# A nanobody against a bacterial TetR-family regulator

Our target is a bacterial transcriptional regulator, annotated as a TetR C-terminal Firmicutes type domain-containing protein.

Target sequence: MIEQFRNQELAQLHSRMNYDDILKFFAGMIEFMIREKILKKGNPELMAAQLALPVTAWINLCDREPSREEEAMGLIEKHVKQFFEIYKR

Starting nanobody, numbered straight along the chain: QVQLQESGGGTVQPGGSLKLSCSAAPEYVAGFFQMGWFRQAPGQEREFVAGILLLFSTPYYADSVKGRFTISRDNAMNAVYLQMNSVKAEDTAVYYCAASTRRPGSRNPSDFAYWGQGTQVTVSS

In silico complex, binder last:
Amino acid sequence: MIEQFRNQELAQLHSRMNYDDILKFFAGMIEFMIREKILKKGNPELMAAQLALPVTAWINLCDREPSREEEAMGLIEKHVKQFFEIYKR
Amino acid sequence: QVQLQESGGGTVQPGGSLKLSCSAAPEYVAGFFQMGWFRQAPGQEREFVAGILLLFSTPYYADSVKGRFTISRDNAMNAVYLQMNSVKAEDTAVYYCAASTRRPGSRNPSDFAYWGQGTQVTVSS
């Protein structure tokens, strides 16, 4: 379930929301997933930062160096998958 | 004007299966945090059935349907499905697709700003 995400939706979210709103959104989602026992217990705000901030950095890399877009999207995909593998209950 | 389109309703025997679909135009889906299904039987309040957080396709269910119903989304399409298995007479209702732009994981109808027209599901022998 969690492994079925789209980089386009993630990138659209980051383009629509400022930094604080992105962190708040991910923290809310992670807190819900912890309550539903989908994810291990942890600090939702720190987990949100661990998930979202590398994605923001790679999206910014695409803006600075458009020729590296494929590389950045690949890293985003691998990062998100690994995050959920590490934290899944 | 956001349009959610349900399909797949109909009559099914107890113990049978039925699959509902809900779609939205792609330009609106980017704004949704979640889509889900509510149902309303005559004389009853609209009740939550199942939802899915769109970004990571994370499903959540009302206790009354856990293990019998499955919500899913198409990887390539902007559609959400409700697979109804082992249906019971109490599942008879109008089923509404809904979408929300806030409060991840909400089961409260007031947190869902967008609604379809509804599709009838009737469980009868």
């Amino acid at each position: 379930m969690i492994e079925q995400f789209r980089n386009q939706e993630l990138a659209q979210l980051h383009s629509r929301m400022n930094y604080d709103d992105i962190l708040k959104f991910f923290a809310g989602m992670i807190e819900f997933m912890i309550r539903e026992k989908i994810l291990k217990k942890g600090n939702p705000e720190l987990m949100a930062a661990q998930l979202a901030l590398p994605v923001t950095a790679w999206i910014n890399l695409c803006d600075r160096e458009p020729s590296r877009e494929e590389e950045a999207m690949g890293l985003i995909e691998k990062h998100v998958k690994q995050f959920f593998e590490i934290y899944k209950r | 004007q956001v349009q959610l389109q349900e399909s797949g309703g109909g009559t099914v025997q107890p113990g049978g299966s039925l699959k509902l679909s809900c779609s939205a135009a792609p330009e609106y889906v980017a704004g949704f945090f979640q889509m889900g299904w509510f149902r309303q039987a005559p004389g009853q309040e609209r009740e939550f059935v199942a939802g899915i957080l769109l970004l990571f396709s994370t499903p959540y269910y009302a206790d009354s349907v856990k293990g019998r119903f499955t919500i899913s989304r198409d990887n390539a399409m902007n559609a959400v499905y409700l697979q109804m298995n082992s249906v019971k007479a109490e599942d008879t209702a109008v089923y509404y697709c809904a979408a929300s732009t806030r409060r991840p994981g909400s089961r409260n109808p007031s947190d869902f700003a967008y609604w379809g027209q509804g599709t009838q599901v009737t469980v009868s022998s």

Every structure here is computed, and every change in binding reflects how a model rates the predicted interface, with nothing measured.

## The CDR2 and CDR3 loops

We begin with L54Y/L55S/F56L/G105P. In the binder's CDR2, Leu54 grazes target Glu9, and Leu55 lies against target Glu9, Leu10, Phe25 and Phe26. Its neighbor Phe56 sits among the target's Ile2, Phe5, Phe26, Met29, Leu51, Val80 and Phe84, while Gly105 in CDR3 brushes target Phe32.

Predicted affinity is lower, and the model cannot place the mutant reliably. Shrinking two hydrophobic side chains may leave their sites underfilled, but we cannot separate the four edits. The starting design remains the running best.

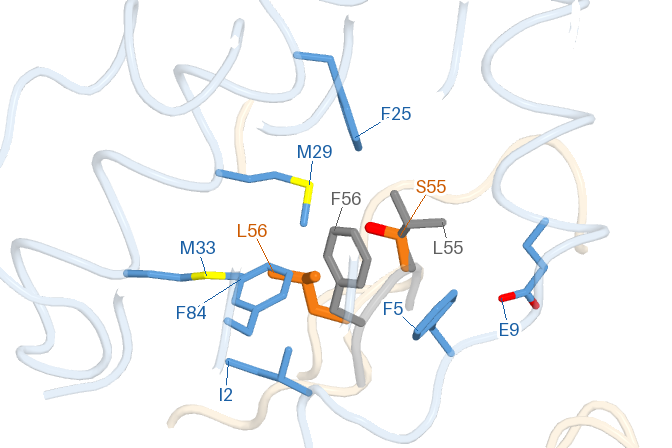
F56L and L55S laid onto the earlier pose near target Phe5, Phe25 and Met29, with old side chains gray, new ones orange and target residues blue. These views use one predicted model apiece and draw its polar contacts as dashes; only those that persist from model to model count as bonds in the text.

Next is D111Y, at a CDR3 aspartate that makes no lasting contact with the target. The edit is predicted to be damaging, and we leave it behind. No dependable binding mode emerges, and there is no lost direct contact to explain why.

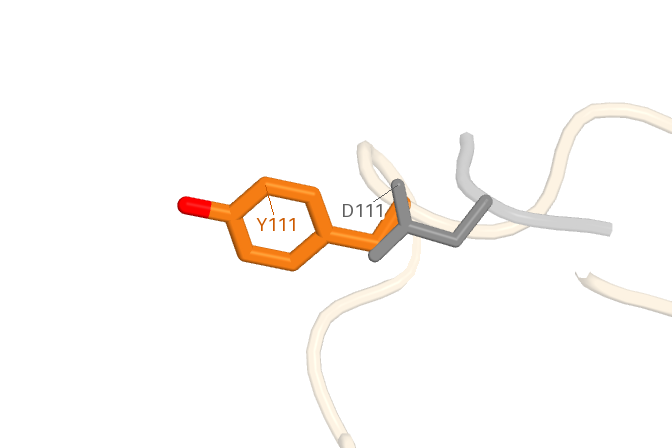
D111Y, with no target residue close enough to be drawn.

## The target's hydrophobic face

Now take F33Y in CDR1, where the binder's phenylalanine rests against target Phe25. This is computed to be favorable and becomes the running best. Tyrosine keeps that contact and also reaches target Met29, so the likely benefit is a slightly longer side chain that preserves the aromatic ring.

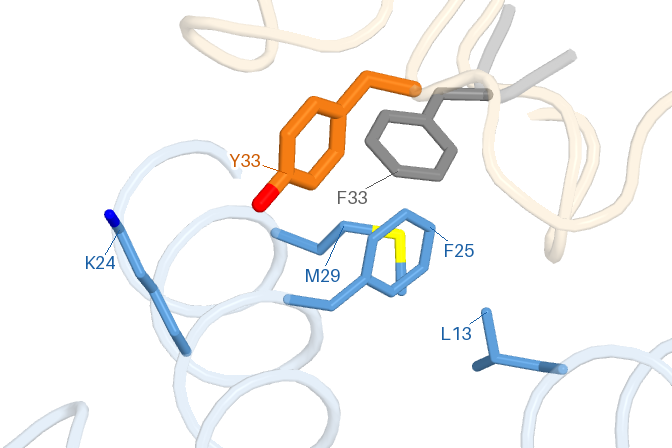
F33Y with target Leu13, Lys24, Phe25 and Met29.

On that background comes T58V. The binder's Thr58, in CDR2, only skims target Met33 and Ile38. Predicted affinity is higher, so we carry the edit forward. The valine now meets target Ile2. It has much the same shape as threonine, with a methyl in place of the hydroxyl, which probably suits these nonpolar neighbors.

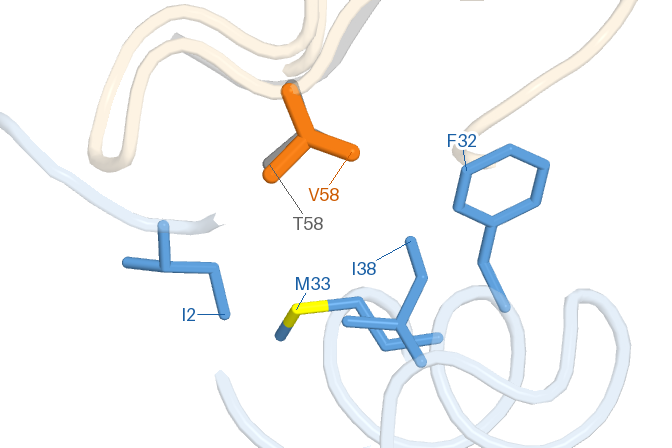
T58V with target Ile2, Phe32, Met33 and Ile38.

What about F56H? At this point the binder's Phe56 is surrounded by target Ile2, Phe5, Phe26, Met29, Leu51 and Phe84. The swap is predicted to be severely damaging, and the model finds no convincing complex. Histidine is still a flat ring, but it is smaller and polar, and this pocket likely offers its nitrogens few hydrogen-bond partners. We keep phenylalanine.

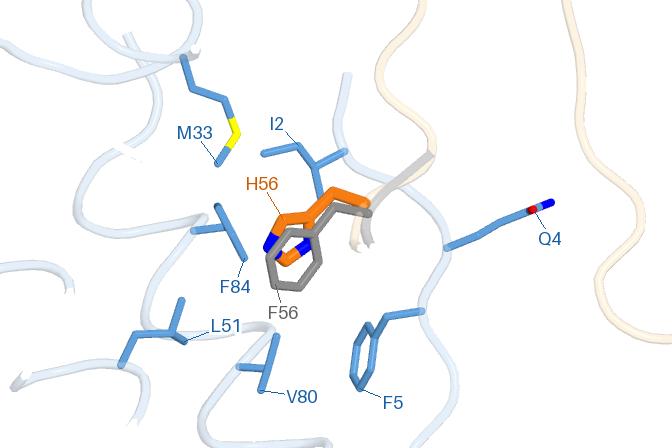
F56H laid onto the earlier pose, among target Ile2, Phe5, Leu51, Val80 and Phe84.

G105I puts a branched side chain in CDR3, where glycine lightly touches target Phe32. Predicted affinity is much lower, and glycine stays. With no trustworthy pose to inspect, we can only suggest that isoleucine crowds the contact or disturbs the loop's shape.

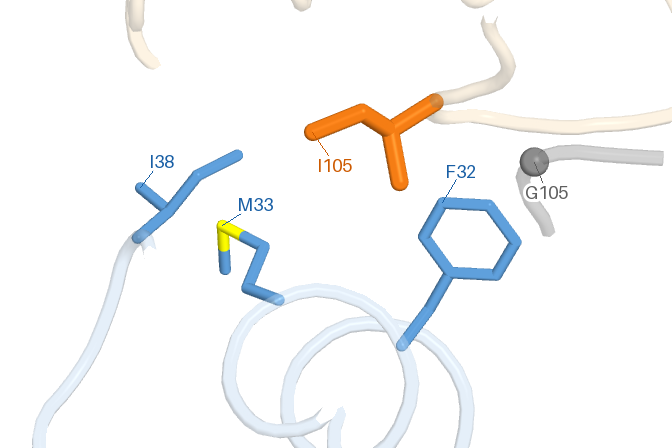
G105I with target Phe32, Met33 and Ile38.

The next mutant is Y28F/F32L/Y33K/Y60D. In the binder's CDR1, Tyr28 contacts target Glu9 and Gln12, Phe32 grazes target Phe25, and Tyr33 covers target Phe25 and Met29. In CDR2, Tyr60 leans on the target's own Phe32.

The set is computed to be strongly unfavorable and is dropped. Its placement on the target is uncertain. Putting charges where two rings met hydrophobic residues is a plausible cause, although no single edit is isolated.

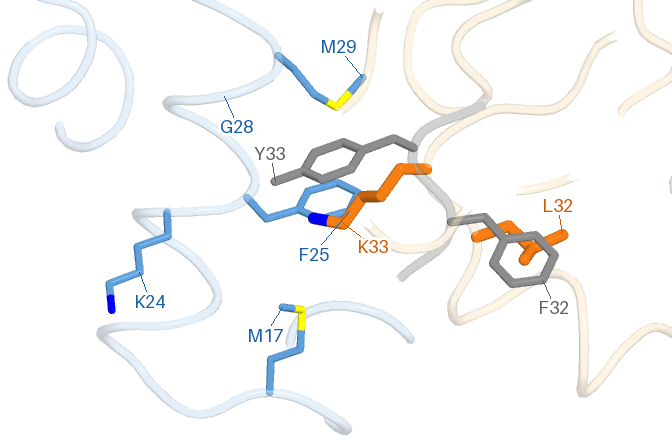
Y33K and F32L laid onto the earlier pose, near target Met17, Phe25 and Met29.

With F56D we return to the binder ring enclosed by target Phe26, Met29, Leu51 and their neighbors. Predicted affinity is far lower, again without a credible complex, so the running best stands. Aspartate would leave much of the pocket empty, and burying its charge would mean stripping away water with little in return.

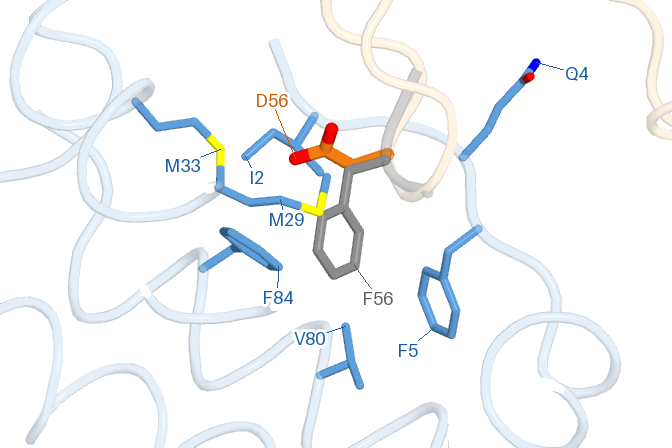
F56D laid onto the earlier pose, among target Phe5, Met29, Val80 and Phe84.

Y60R changes only the binder tyrosine that lies against target Phe32. The model predicts this to be highly damaging and gives no firm pose, so we retain tyrosine. Arginine can stack on aromatic rings, but here a flexible, charged side chain seems a poor substitute for a neutral ring.

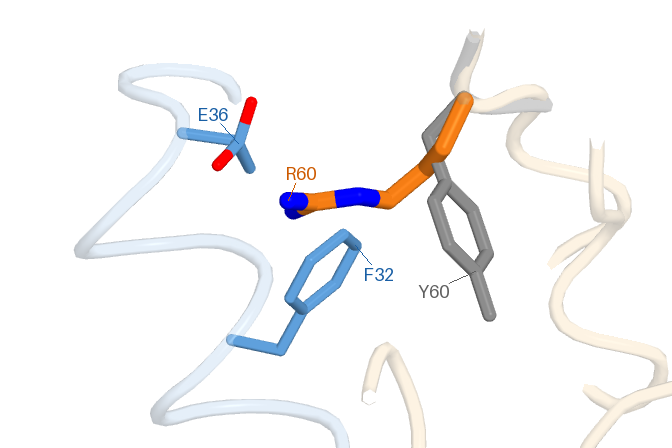
Y60R laid onto the earlier pose, with target Phe32 and Glu36.

## CDR3 and its neighboring loops

Consider V29I/F32L/R103Y/P104K. The binder's Val29 in CDR1 and Arg103 in CDR3 have no consistent partner on the target. Its Phe32 just reaches target Phe25, and its Pro104 sits against target Gly28 and Met29.

Together these edits are predicted to be advantageous, and all four enter the running best. Tyr103 now contacts target Phe25, Lys104 keeps the contact with target Gly28, and Ile29 and Leu32 make no persistent contact. The pose also shifts. The binder's Leu53 trades target Met29 for Met33, its Leu55 picks up target Glu9 and Phe25, and its Tyr28 leaves target Gln12. The new aromatic contact is an appealing explanation, but the credit belongs to the set.

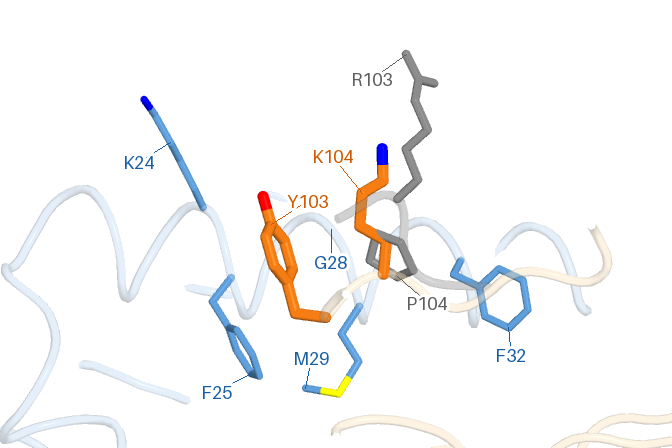
P104K and R103Y with target Lys24, Phe25, Gly28, Met29 and Phe32.

R107N alters the CDR3 arginine that forms a salt bridge with target Glu36. It is computed to be very unfavorable, and we keep arginine. Asparagine only brushes the glutamate, and a contact gained between binder Val58 and target Ile2 does not compensate. The likely problem is that a short, neutral amide has neither the reach nor the charge for the bridge.

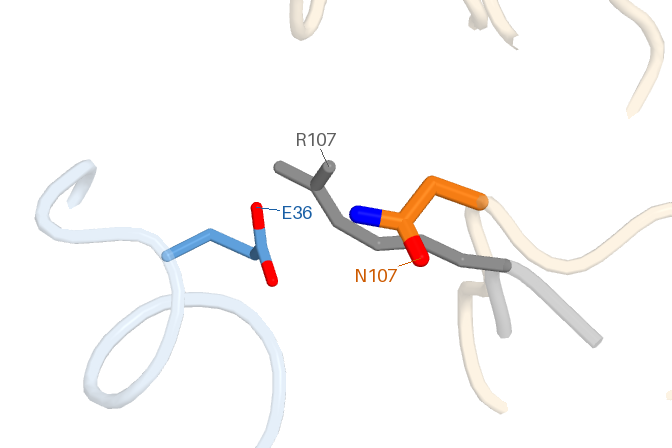
R107N with target Glu36.

Now D111Y comes up again, on the current running best, where the binder's Asp111 still has no regular contact with the target. This time predicted affinity is higher, and the edit is kept.

Tyr111 does not engage the target either. Elsewhere, though, the binder's Tyr33 gains hydrogen bonds to the backbone of target Phe25 and Met29, and its Tyr103 reaches target Lys24. The effect is presumably indirect, perhaps through the way CDR3 settles. Notice that the same edit has given opposite predictions on two backgrounds.

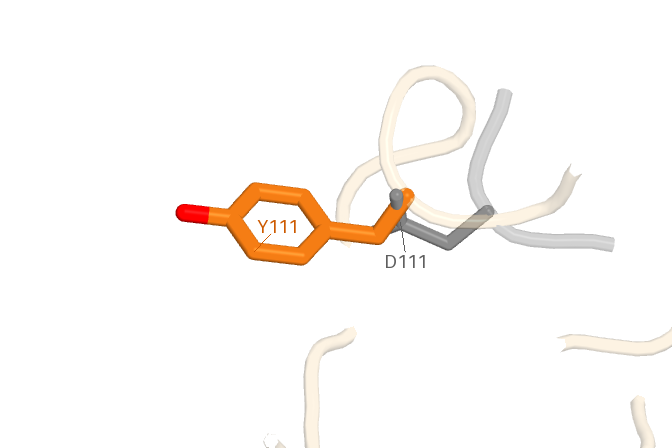
D111Y on the later background, with no target residue near enough to be drawn.

S57W places a large ring next to the binder's Phe56, where serine currently has no stable contact. Predicted affinity is much lower, so serine stays. The tryptophan merely grazes target Met1. Binder Leu55 and Phe56 add contacts with target Met29 and Leu10, respectively, but Tyr33 loses its backbone hydrogen bonds and its contact with target Met29, bonding to target Arg16 instead. The added bulk appears to unsettle the fit some distance away.

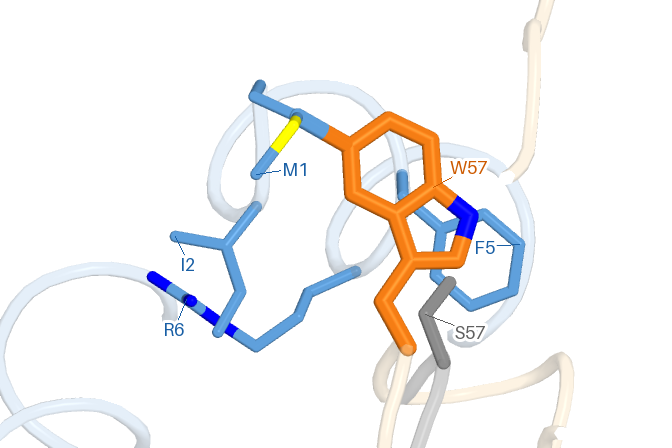
S57W with target Met1, Ile2, Phe5 and Arg6.

## Around the target's Met29 and Phe32

G105V revisits the CDR3 glycine, which now skims target Gly28, Phe32 and Arg35. The edit is predicted to be very damaging and is not retained. Valine does press against target Phe32, and binder Leu55 gains target Met29. However, binder Leu53 loses target Met33, and binder Val58 loses target Ile38. A branched side chain here may push part of CDR2 out of place.

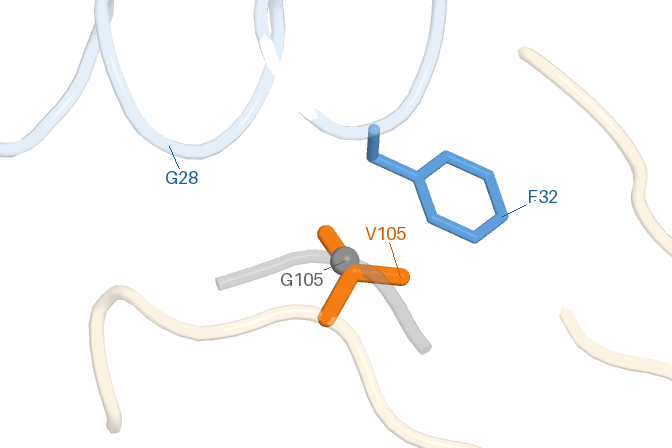
G105V with target Gly28 and Phe32.

Then we have F56V/P59W/Y103E/R107H. In CDR2, Phe56 fills the pocket of target Phe26, Met29, Leu51, Val80 and Phe84, and Pro59 glances off target Ile38. In CDR3, Tyr103 lies along target Met17, Lys24 and Phe25, and Arg107 pairs with target Glu36.

Predicted affinity is far lower, no reliable pose remains, and the running best is unchanged. Losing two aromatic contacts and probably the salt bridge could account for this, though we cannot apportion the loss.

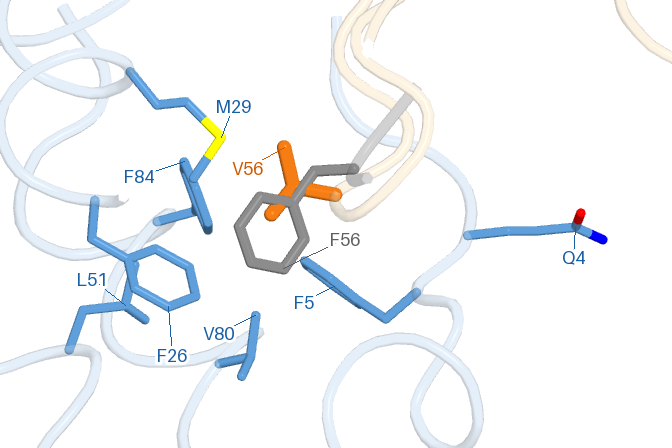
F56V with target Phe26, Met29, Leu51, Val80 and Phe84.

G105A adds just a methyl to the binder glycine beside target Gly28, Phe32 and Arg35. It is predicted to be tolerated, with essentially no change, so the running best keeps glycine. Alanine contacts target Phe32, and its backbone hydrogen-bonds to target Arg35. Binder Leu55 gains target Met29, while the framework's Arg73 comes near the like-charged target Arg6. A methyl seems to fit, with small gains and costs perhaps cancelling.

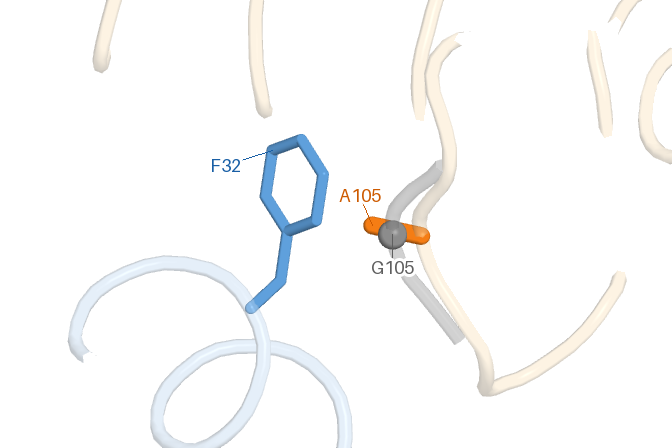
G105A with target Phe32.

G105S offers a small polar side chain at that same lightly touching position. It is computed to be strongly unfavorable, and we discard it. Serine contacts target Phe32 and binder Phe56 gains target Leu10, but binder Tyr33 loses its backbone hydrogen bonds and Tyr103 leaves target Lys24. Serine is little larger than alanine, so size alone is unlikely to explain this. Its hydroxyl may be poorly accommodated beside the target's ring.

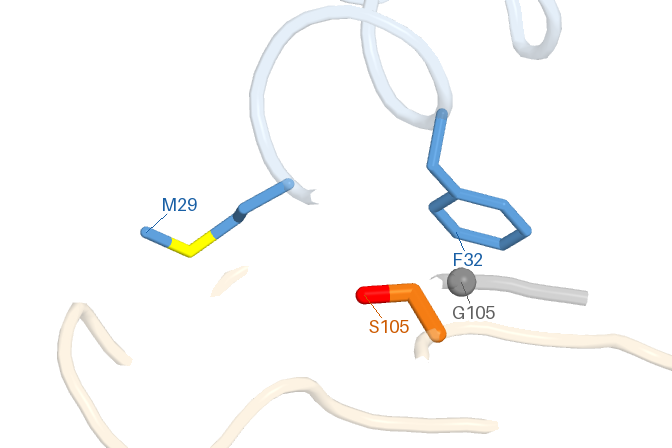
G105S with target Met29 and Phe32.

G105P, now on its own, replaces the flexible glycine near target Phe32 with a residue that constrains the backbone. Predicted affinity is lower, though less drastically than with serine or valine, and glycine remains. Proline contacts target Met29 and Phe32, and binder Val58 reaches target Ile2. Meanwhile binder Tyr33 loses its backbone hydrogen bonds and its contact with target Met29, and binder Arg73 approaches target Arg6. The new packing apparently comes at the expense of Tyr33.

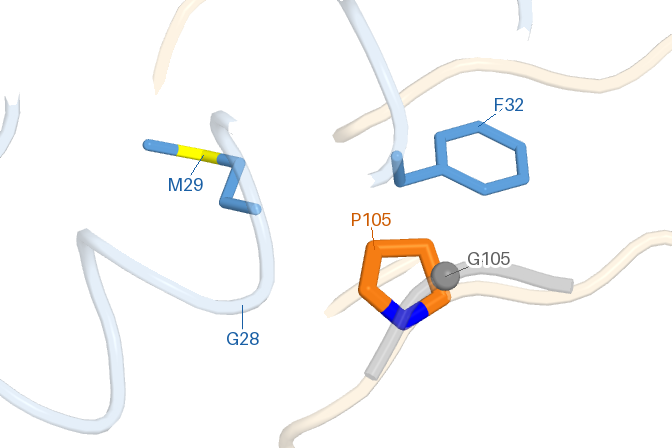
G105P with target Gly28, Met29 and Phe32.

L53M changes a CDR2 leucine nestled against target Met29, Phe32 and Met33. Conservative as it looks, it is predicted to be severely damaging and is not adopted. Methionine keeps the same partners, and binder Leu55 and Phe56 even add contacts. Yet Tyr33 again loses its backbone hydrogen bonds and its hold on target Met29, and binder Arg73 nears target Arg6. Leucine's branched shape may help keep the surrounding loops aligned.

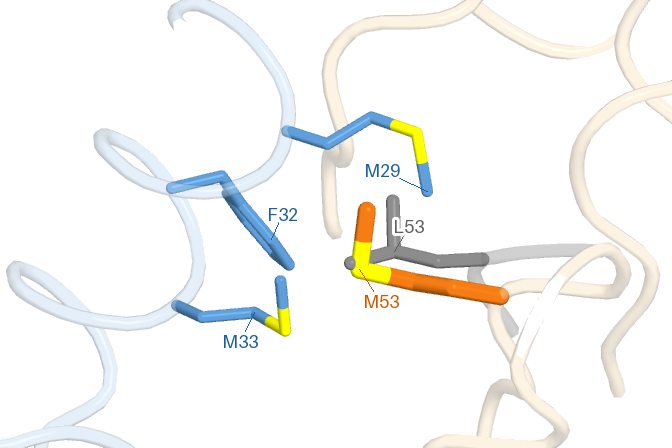
L53M with target Met29, Phe32 and Met33.

## What this target wants

The best design overall combines V29I/F32L/F33Y/T58V/R103Y/P104K/D111Y. Its predicted affinity is much higher than that of the start, and its interface is modelled with confidence.

Final sequence: QVQLQESGGGTVQPGGSLKLSCSAAPEYIAGLYQMGWFRQAPGQEREFVAGILLLFSVPYYADSVKGRFTISRDNAMNAVYLQMNSVKAEDTAVYYCAASTRYKGSRNPSYFAYWGQGTQVTVSS

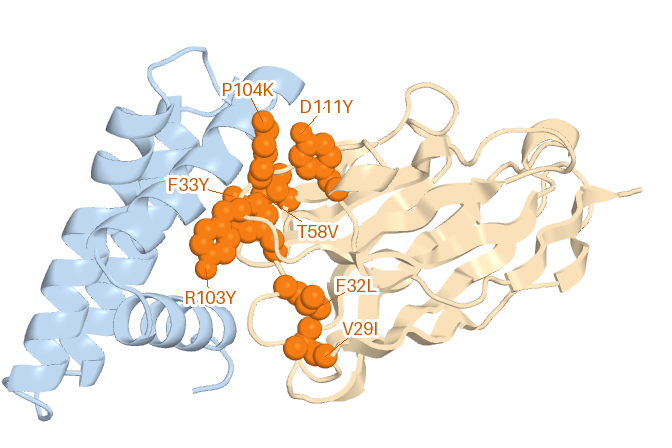
The whole final complex, with the target pale blue, the binder pale orange and side chains that differ from the start as orange spheres.

The predictions favor a hydrophobic core supplied by CDR2. They want phenylalanine at binder position 56, in the pocket of target Phe26, Met29, Leu51, Val80 and Phe84. Around it, they favor Leu53 against target Met29, Phe32 and Met33, nonpolar Val58 by target Met33 and Ile38, and aromatic Tyr60 on target Phe32. Binder Leu55 covers target Phe25 and Phe26, although it is never varied alone.

Beside this core, they favor tyrosine at binder position 33, which both contacts target Phe25 and Met29 and hydrogen-bonds to their backbone. Binder Tyr103 extends the surface to target Met17 and Lys24, but arrives only as part of a group. Arginine is preferred at binder position 107 for its salt bridge to target Glu36, and the untested binder Arg73 forms another with target Glu9. Tyrosine at binder position 111 helps only on the later background.

The predictions argue against polar or charged replacements for binder Phe56, a charge in place of Tyr60, and tryptophan's bulk at position 57. At binder position 105, only glycine and alanine fare well among the residues tried. Above all, they caution against adding a local contact at the cost of the surrounding fit, especially the hydrogen bonds from the binder's Tyr33.